Substitutions in a minibinder against a Pseudoxanthomonas response regulator receiver domain

Target sequence: MMAAKTFDGAVLEDPMLRADYGIVLIEDDQGLREALERVLRSSGYDVVALGSGEELQLLLGNTGFPSSCRCVICDVRLPGIGGFELRRRAAELAPLPPWIYISAFDDVTTRRQVEREGADFLQKPFPGKTLLALVASHSPPGRT

Starting binder sequence: MSEKLKKVKEKIEKSKLYPYIEIIDEVNYYILLKYRGDEAYIYKSGDKVVFGIDEDSELYKELQ

The target is a response regulator receiver domain-containing protein from Pseudoxanthomonas sp. 3HH-4. The site takes in a helical stretch from Gln30 to Ser42, the preceding Asp29, and a loop from Pro125 to Pro127 that leads into helical Gly128, Lys129 and Leu132. The 64-residue binder meets it mainly with β-strands. All structures and effects reported here come from computational prediction, not from measurement. Each variant is made from, and compared with, the running best, which is initially the starting design.

1. Binder Tyr43 to Ser is predicted to destabilize the complex severely. The tyrosine, on the third strand, rests against the target's Gly31 and Leu32, whereas the serine variant has no reliably modelled binding mode. Glycine leaves a helix surface open to a broad ring, and serine is probably too small to cover it.

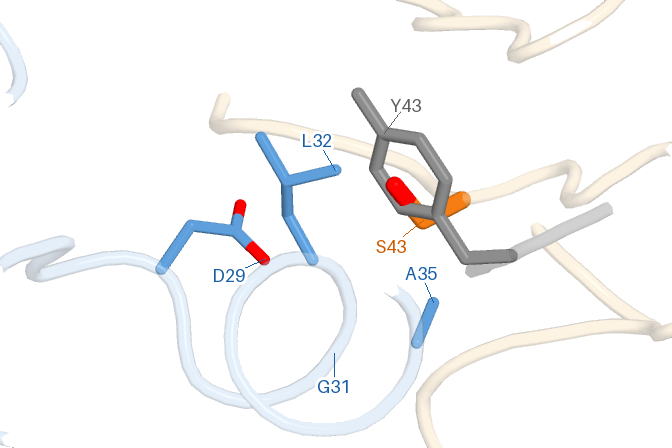
Tyr43 to Ser near target Asp29, Gly31, Leu32 and Ala35, with the old side chain in gray, the new one in orange and target residues in blue. In every panel, a dashed line is a polar contact in that particular model; only those that persist from model to model count as bonds in the text.

2. With binder Ile53 changed to Asn, predicted affinity falls sharply. Either loop residue only grazes target Pro127. Elsewhere, binder Leu32 loses target Val39, and binder Glu39 loses both its backbone hydrogen bond to target Lys129 and its packing on target Leu132. The isoleucine may therefore help position its neighbors.

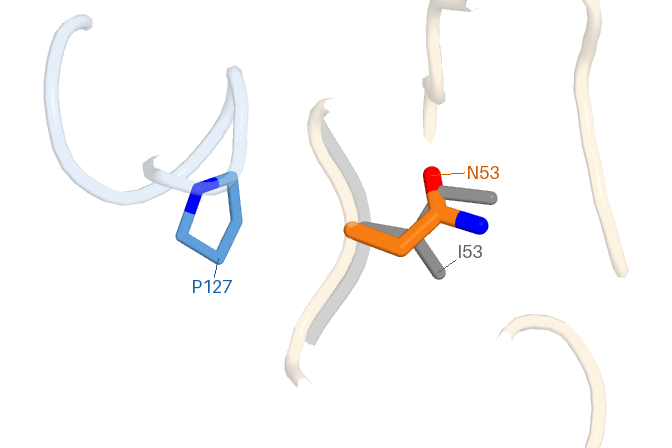
Ile53 to Asn beside target Pro127.

3. Binder Tyr41 to Trp greatly weakens predicted binding. This third-strand tyrosine lies against target Leu32, Ala35, Leu36, Val39 and Gly128 and hydrogen-bonds to the backbone of target Phe126. Tryptophan adds packing on Phe126 and Pro127 but gives up that bond and the Leu32 contact, while binder Glu39 again loses its links to target Lys129 and Leu132. The pocket appears to suit a smaller ring tipped with a hydroxyl.

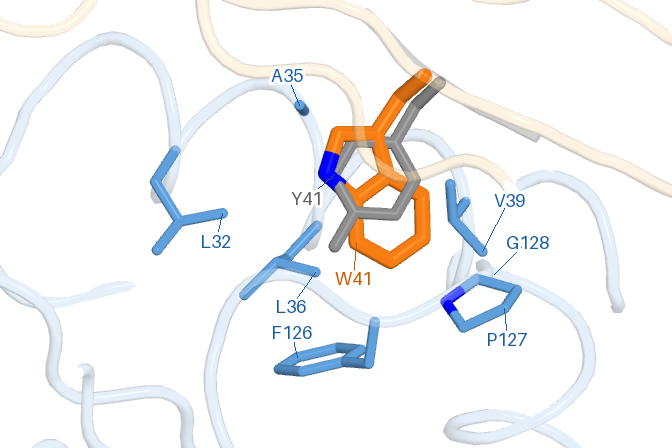
Tyr41 to Trp among target Leu32, Ala35, Leu36, Val39 and Phe126 to Gly128.

4. Binder Ser45 to Trp is predicted to diminish binding markedly. The third-strand serine hydrogen-bonds to target Asp29, which tryptophan hardly reaches. A compact hydroxyl seems a better partner for this carboxylate than a bulky, largely nonpolar ring.

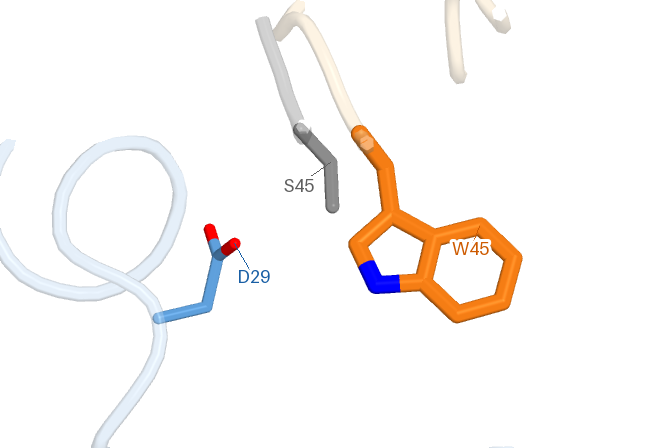
Ser45 to Trp next to target Asp29.

5. Changing binder Tyr43 to Leu makes predicted binding much weaker. Leucine still contacts target Gly31 and Leu32, but nearby binder Tyr41 loses target Val39. Taken with the serine variant, this suggests that hydrophobicity is not enough and that the flat aromatic shape helps seat the strand.

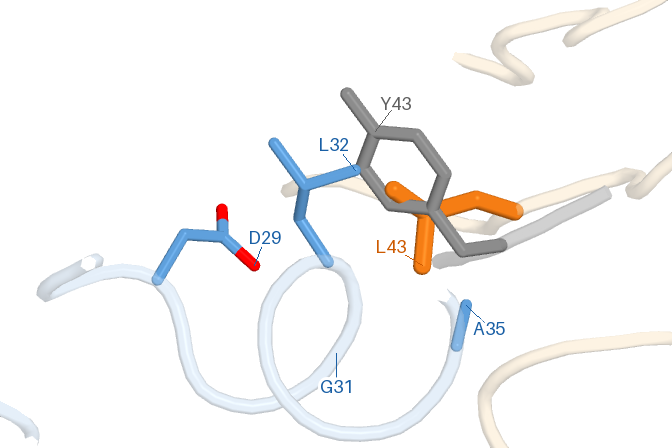
Tyr43 to Leu near target Gly31, Leu32 and Ala35.

6. Binder Tyr29 to Gln together with Leu32 to Lys brings a steep fall in predicted affinity. Beforehand, the loop tyrosine contacts target Gln30 and the second-strand leucine contacts target Arg38 and Val39; afterward, the binder cannot be placed with confidence. A lysine beside Arg38 could be repelled, but the two substitutions' effects cannot be separated.

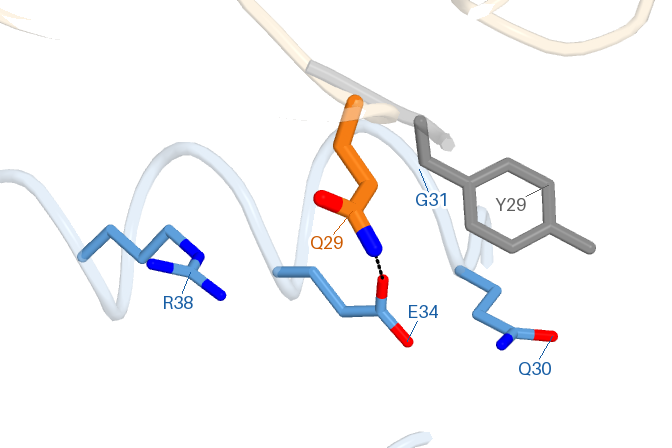
Tyr29 to Gln with target Gln30, Gly31, Glu34 and Arg38.

7. Binder Ile53 to Phe is predicted to destabilize the complex strongly. Isoleucine skims target Pro127, and the ring does no more than skim Phe126 and Pro127, while adjacent binder Asp54 loses its salt bridge to target Lys129. Both polar and aromatic replacements disturb other contacts, so isoleucine's particular shape may support the loop.

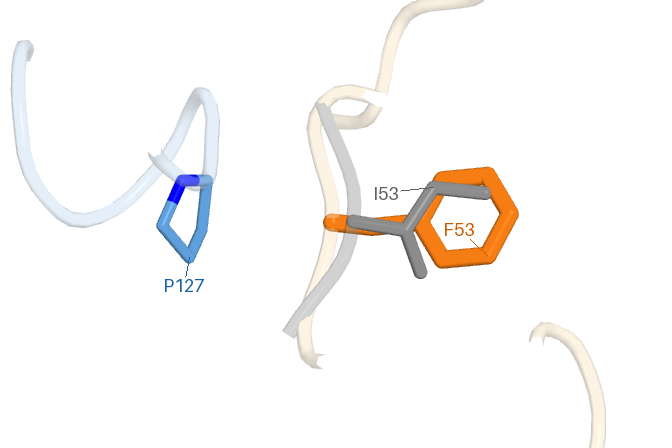
Ile53 to Phe beside target Pro127.

8. Binder Glu39 to Ala is predicted to boost binding. Glutamate, on the third strand, hydrogen-bonds to target Ser42 and lies against target Leu132. Alanine gives up both contacts, keeps the backbone hydrogen bonds to target Gly128 and Lys129, and now packs against Gly128. A methyl group may fit this close approach better and avoid the cost of partly burying a charge. This variant becomes the running best.

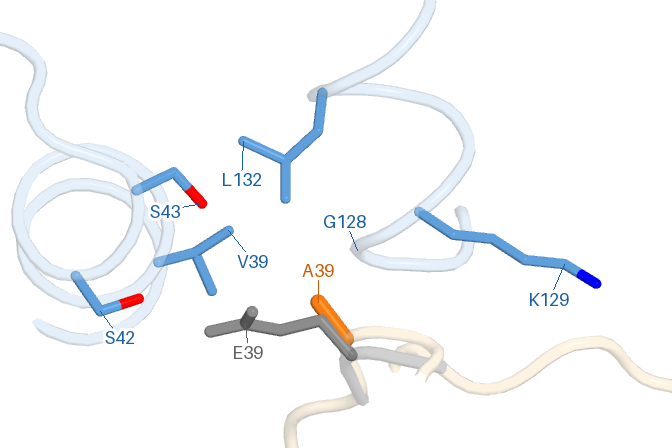
Glu39 to Ala near target Val39, Ser42, Gly128, Lys129 and Leu132.

9. Predicted binding is far weaker when binder Asp25 to Ile is combined with Phe51 to Trp. The first-strand aspartate forms a salt bridge with target Arg38, and the fourth-strand phenylalanine only brushes target Pro125. The variant yields no dependable model of the complex. Isoleucine cannot pair with the arginine's charge, though the larger ring could also be responsible.

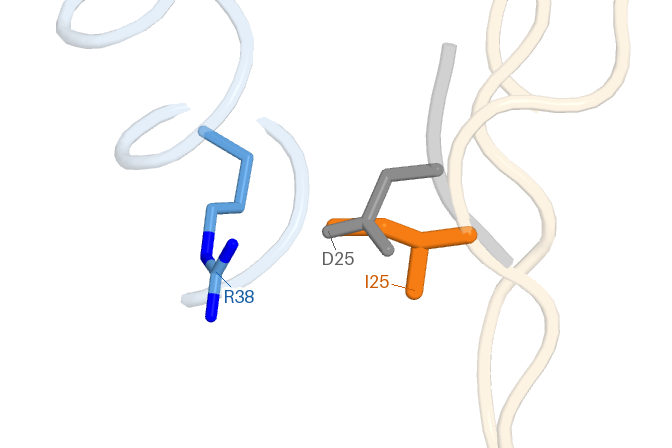
Asp25 to Ile facing target Arg38.

10. With binder Val27 changed to Asn, predicted affinity rises. Valine, on the first strand, has no consistent contact with the target, while asparagine hydrogen-bonds to target Glu34. An amide donor next to a carboxylate is a plausible source of the gain. The running best now carries Asn27 as well as Ala39.

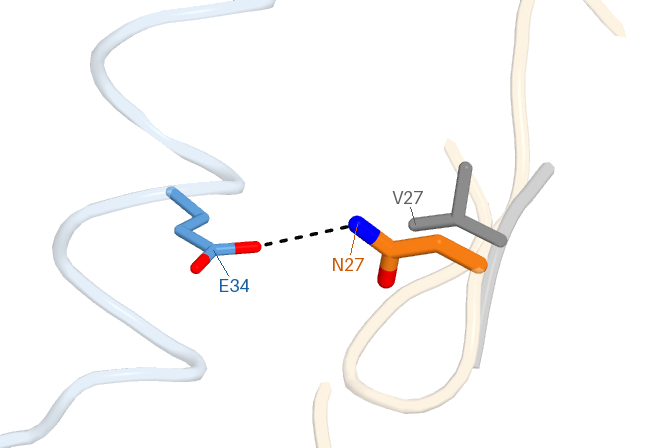
Val27 to Asn facing target Glu34.

11. Binder Asp38 to Ser with Ile53 to Tyr is predicted to diminish binding greatly. The third-strand aspartate's salt bridge to target Lys129 gives way to a glancing serine contact, and tyrosine, like isoleucine, stays at the fringe of target Phe126 and Pro127. Binder Ala39 also loses its backbone bonds to target Gly128 and Lys129 and its packing on Gly128. Either substitution could contribute, since changes at position 53 are already unfavorable alone.

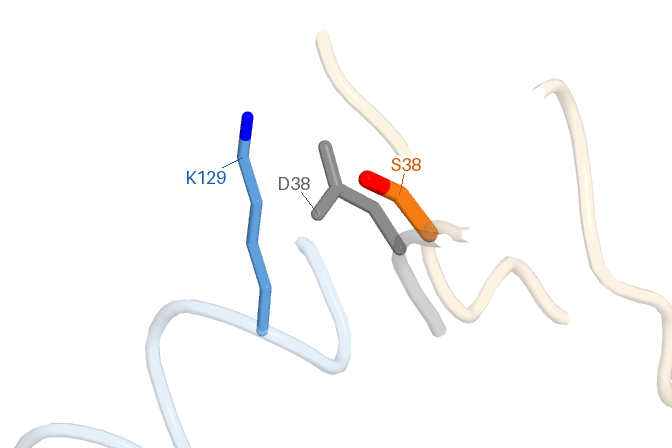
Asp38 to Ser beside target Lys129.

12. Binder Phe51 to Ile lowers predicted affinity substantially. Neither side chain has more than marginal contact with target Pro125, so direct packing does not explain the result. Neighboring binder Gly52 loses its backbone hydrogen bond to target Gly128, hinting that phenylalanine helps hold the fourth strand in place.

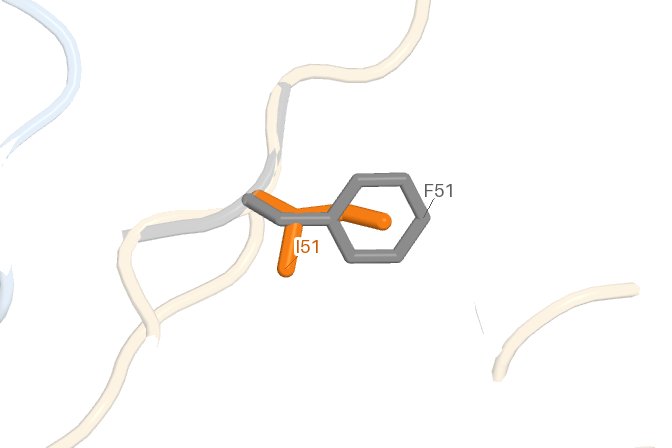
Phe51 to Ile, with no target residue close enough to be drawn.

13. Binder Asp38 to Trp plus Asp54 to Glu is predicted to destabilize the complex considerably. Both aspartates form salt bridges with target Lys129. Tryptophan keeps only packing on the lysine, whereas glutamate retains its bridge and adds contact with target Pro127. Binder Ala39 loses its backbone bond to target Gly128. The missing charge at position 38 is a plausible cause, but it is not tested alone.

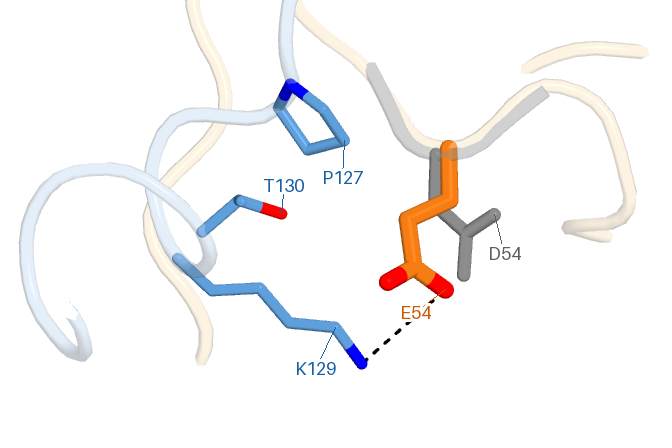
Asp54 to Glu near target Pro127, Lys129 and Thr130.

14. Binder Tyr30 to Ser weakens predicted binding. The second-strand tyrosine spans target Glu34, Ala35 and Arg38, but serine reaches only Ala35. A ring can lie along the nonpolar stems of long charged side chains, and losing that coverage probably accounts for the decline.

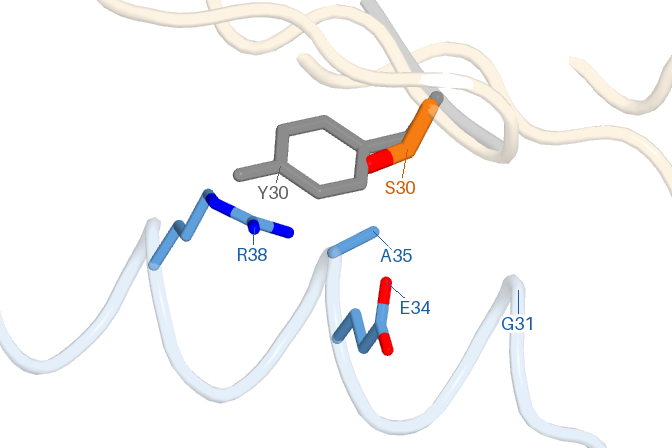
Tyr30 to Ser opposite target Glu34, Ala35 and Arg38.

15. Predicted affinity falls when binder Asp54 is changed to Leu. The loop residue exchanges its salt bridge and packing with target Lys129 for packing on target Pro127, and binder Asn27 loses its hydrogen bond to target Glu34. The new nonpolar contact apparently does not make up for the lost polar ones.

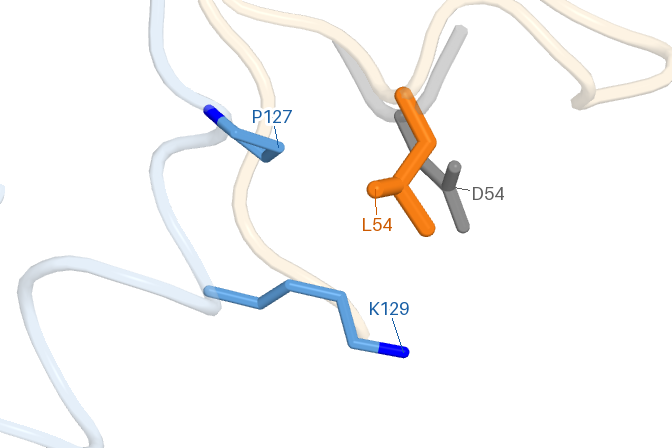
Asp54 to Leu near target Pro127 and Lys129.

16. Binder Gly52 to Leu is predicted to diminish binding drastically. The fourth-strand glycine makes a backbone hydrogen bond with target Gly128, and with leucine no trustworthy binding arrangement emerges. The chains probably approach too closely here to admit a bulky side chain.

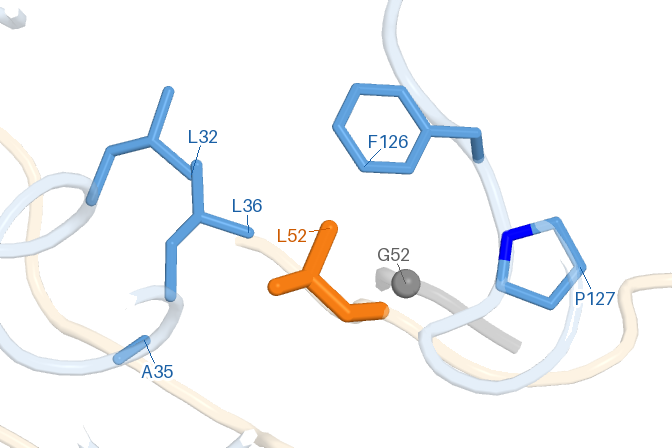
Gly52 to Leu near target Leu32, Ala35, Leu36, Phe126 and Pro127.

17. Binder Tyr30 to Val leaves predicted binding much weaker. Like serine, valine keeps target Ala35 but loses Glu34 and Arg38. Binder Tyr43 gains contact with target Ala35, but binder Asn27 loses its bond to target Glu34 and binder Tyr29 loses target Gln30. A short side chain, polar or not, seems unable to replace the ring.

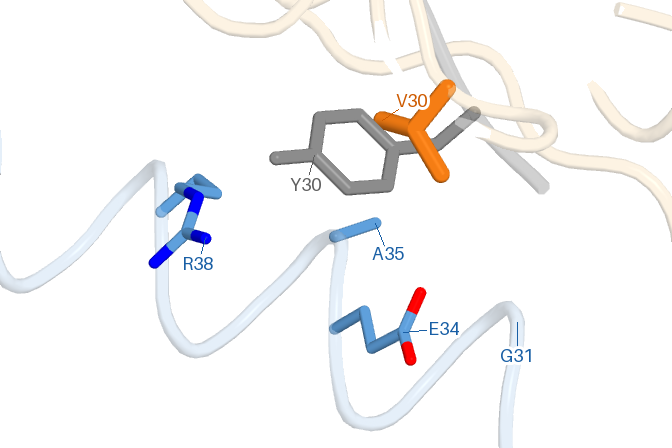
Tyr30 to Val opposite target Glu34, Ala35 and Arg38.

18. Binder Ile24 to Lys paired with Lys44 to Glu produces a large drop in predicted affinity. The first-strand isoleucine only brushes target Arg38, and the third-strand lysine only brushes target Asp29 and Gly31, yet the variant's placement on the target becomes uncertain. Each new charge could be repelled, by Arg38 and Asp29 respectively, but such faint contacts cannot establish the cause.

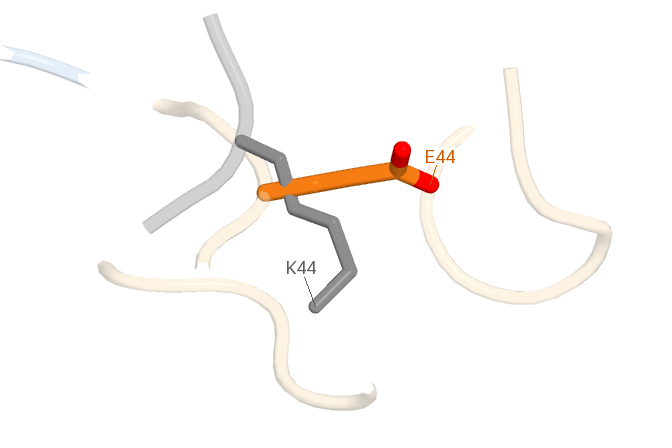
Lys44 to Glu, with no target residue close enough to be drawn.

19. Binder Tyr30 to Phe together with Leu32 to Ala is predicted to stabilize the complex. Phenylalanine preserves the contacts with target Glu34, Ala35 and Arg38, suggesting that the ring matters more than the hydroxyl. Alanine keeps target Arg38 but loses Val39, and binder Ile24 now packs against Arg38. The smaller residue may let the arginine settle closer, though neither substitution can be credited alone. Both enter the running best.

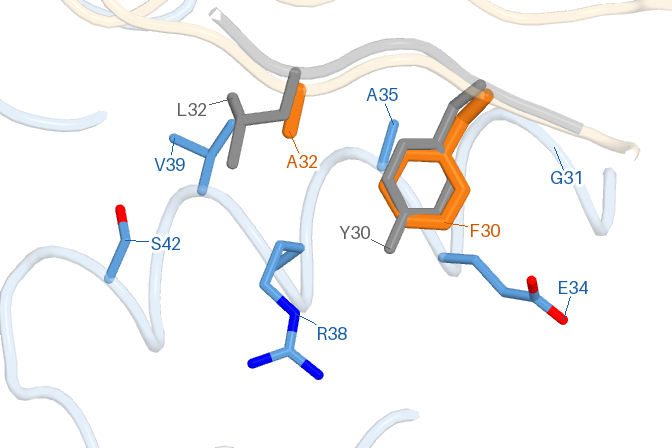
Tyr30 to Phe and Leu32 to Ala with target Glu34, Ala35, Arg38 and Val39.

The best design overall carries Val27 to Asn, Tyr30 to Phe, Leu32 to Ala and Glu39 to Ala. Its interface is confidently modelled, and its predicted binding is much stronger than that of the starting design.

Final binder sequence: MSEKLKKVKEKIEKSKLYPYIEIIDENNYFIALKYRGDAAYIYKSGDKVVFGIDEDSELYKELQ

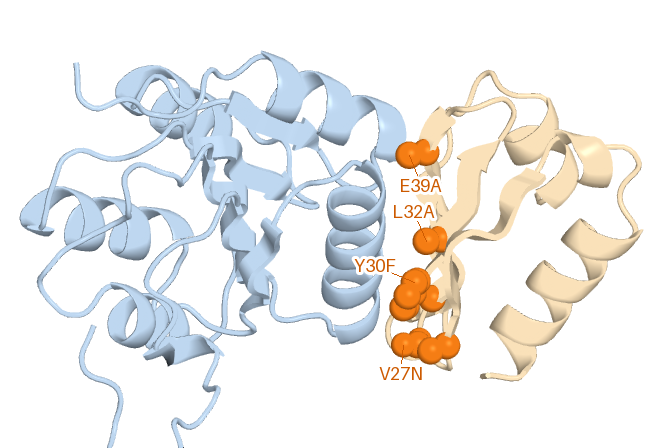
The final complex, with the target in pale blue, the binder in pale orange and side chains that differ from the start as orange spheres.

For this target, the predictions favor aromatic side chains along the helix. Binder Tyr41 fills the nonpolar patch around target Leu32, Ala35, Leu36 and Val39 and bonds to the Phe126 backbone. Binder Tyr43 covers target Gly31 and Leu32, and a ring at binder position 30 spans target Glu34 to Arg38. Where the binder backbone bonds to target Gly128, they favor small residues, namely Ala39 and Gly52.

Around this core, the favored binder has polar partners for the target's charges: Ser45 for Asp29, Asn27 for Glu34, Asp25 for Arg38, and Asp38 and Asp54 for Lys129. Support for Asp25 and Asp38, like that for the small Ala32, comes only from paired substitutions. The predictions argue against replacing the rings at binder positions 30 and 43 with smaller, nonaromatic side chains, adding bulk at 41, 45 or 52, or removing the acids near target Lys129. They also favor keeping binder Phe51 and Ile53, which scarcely meet the target but appear to support residues that do.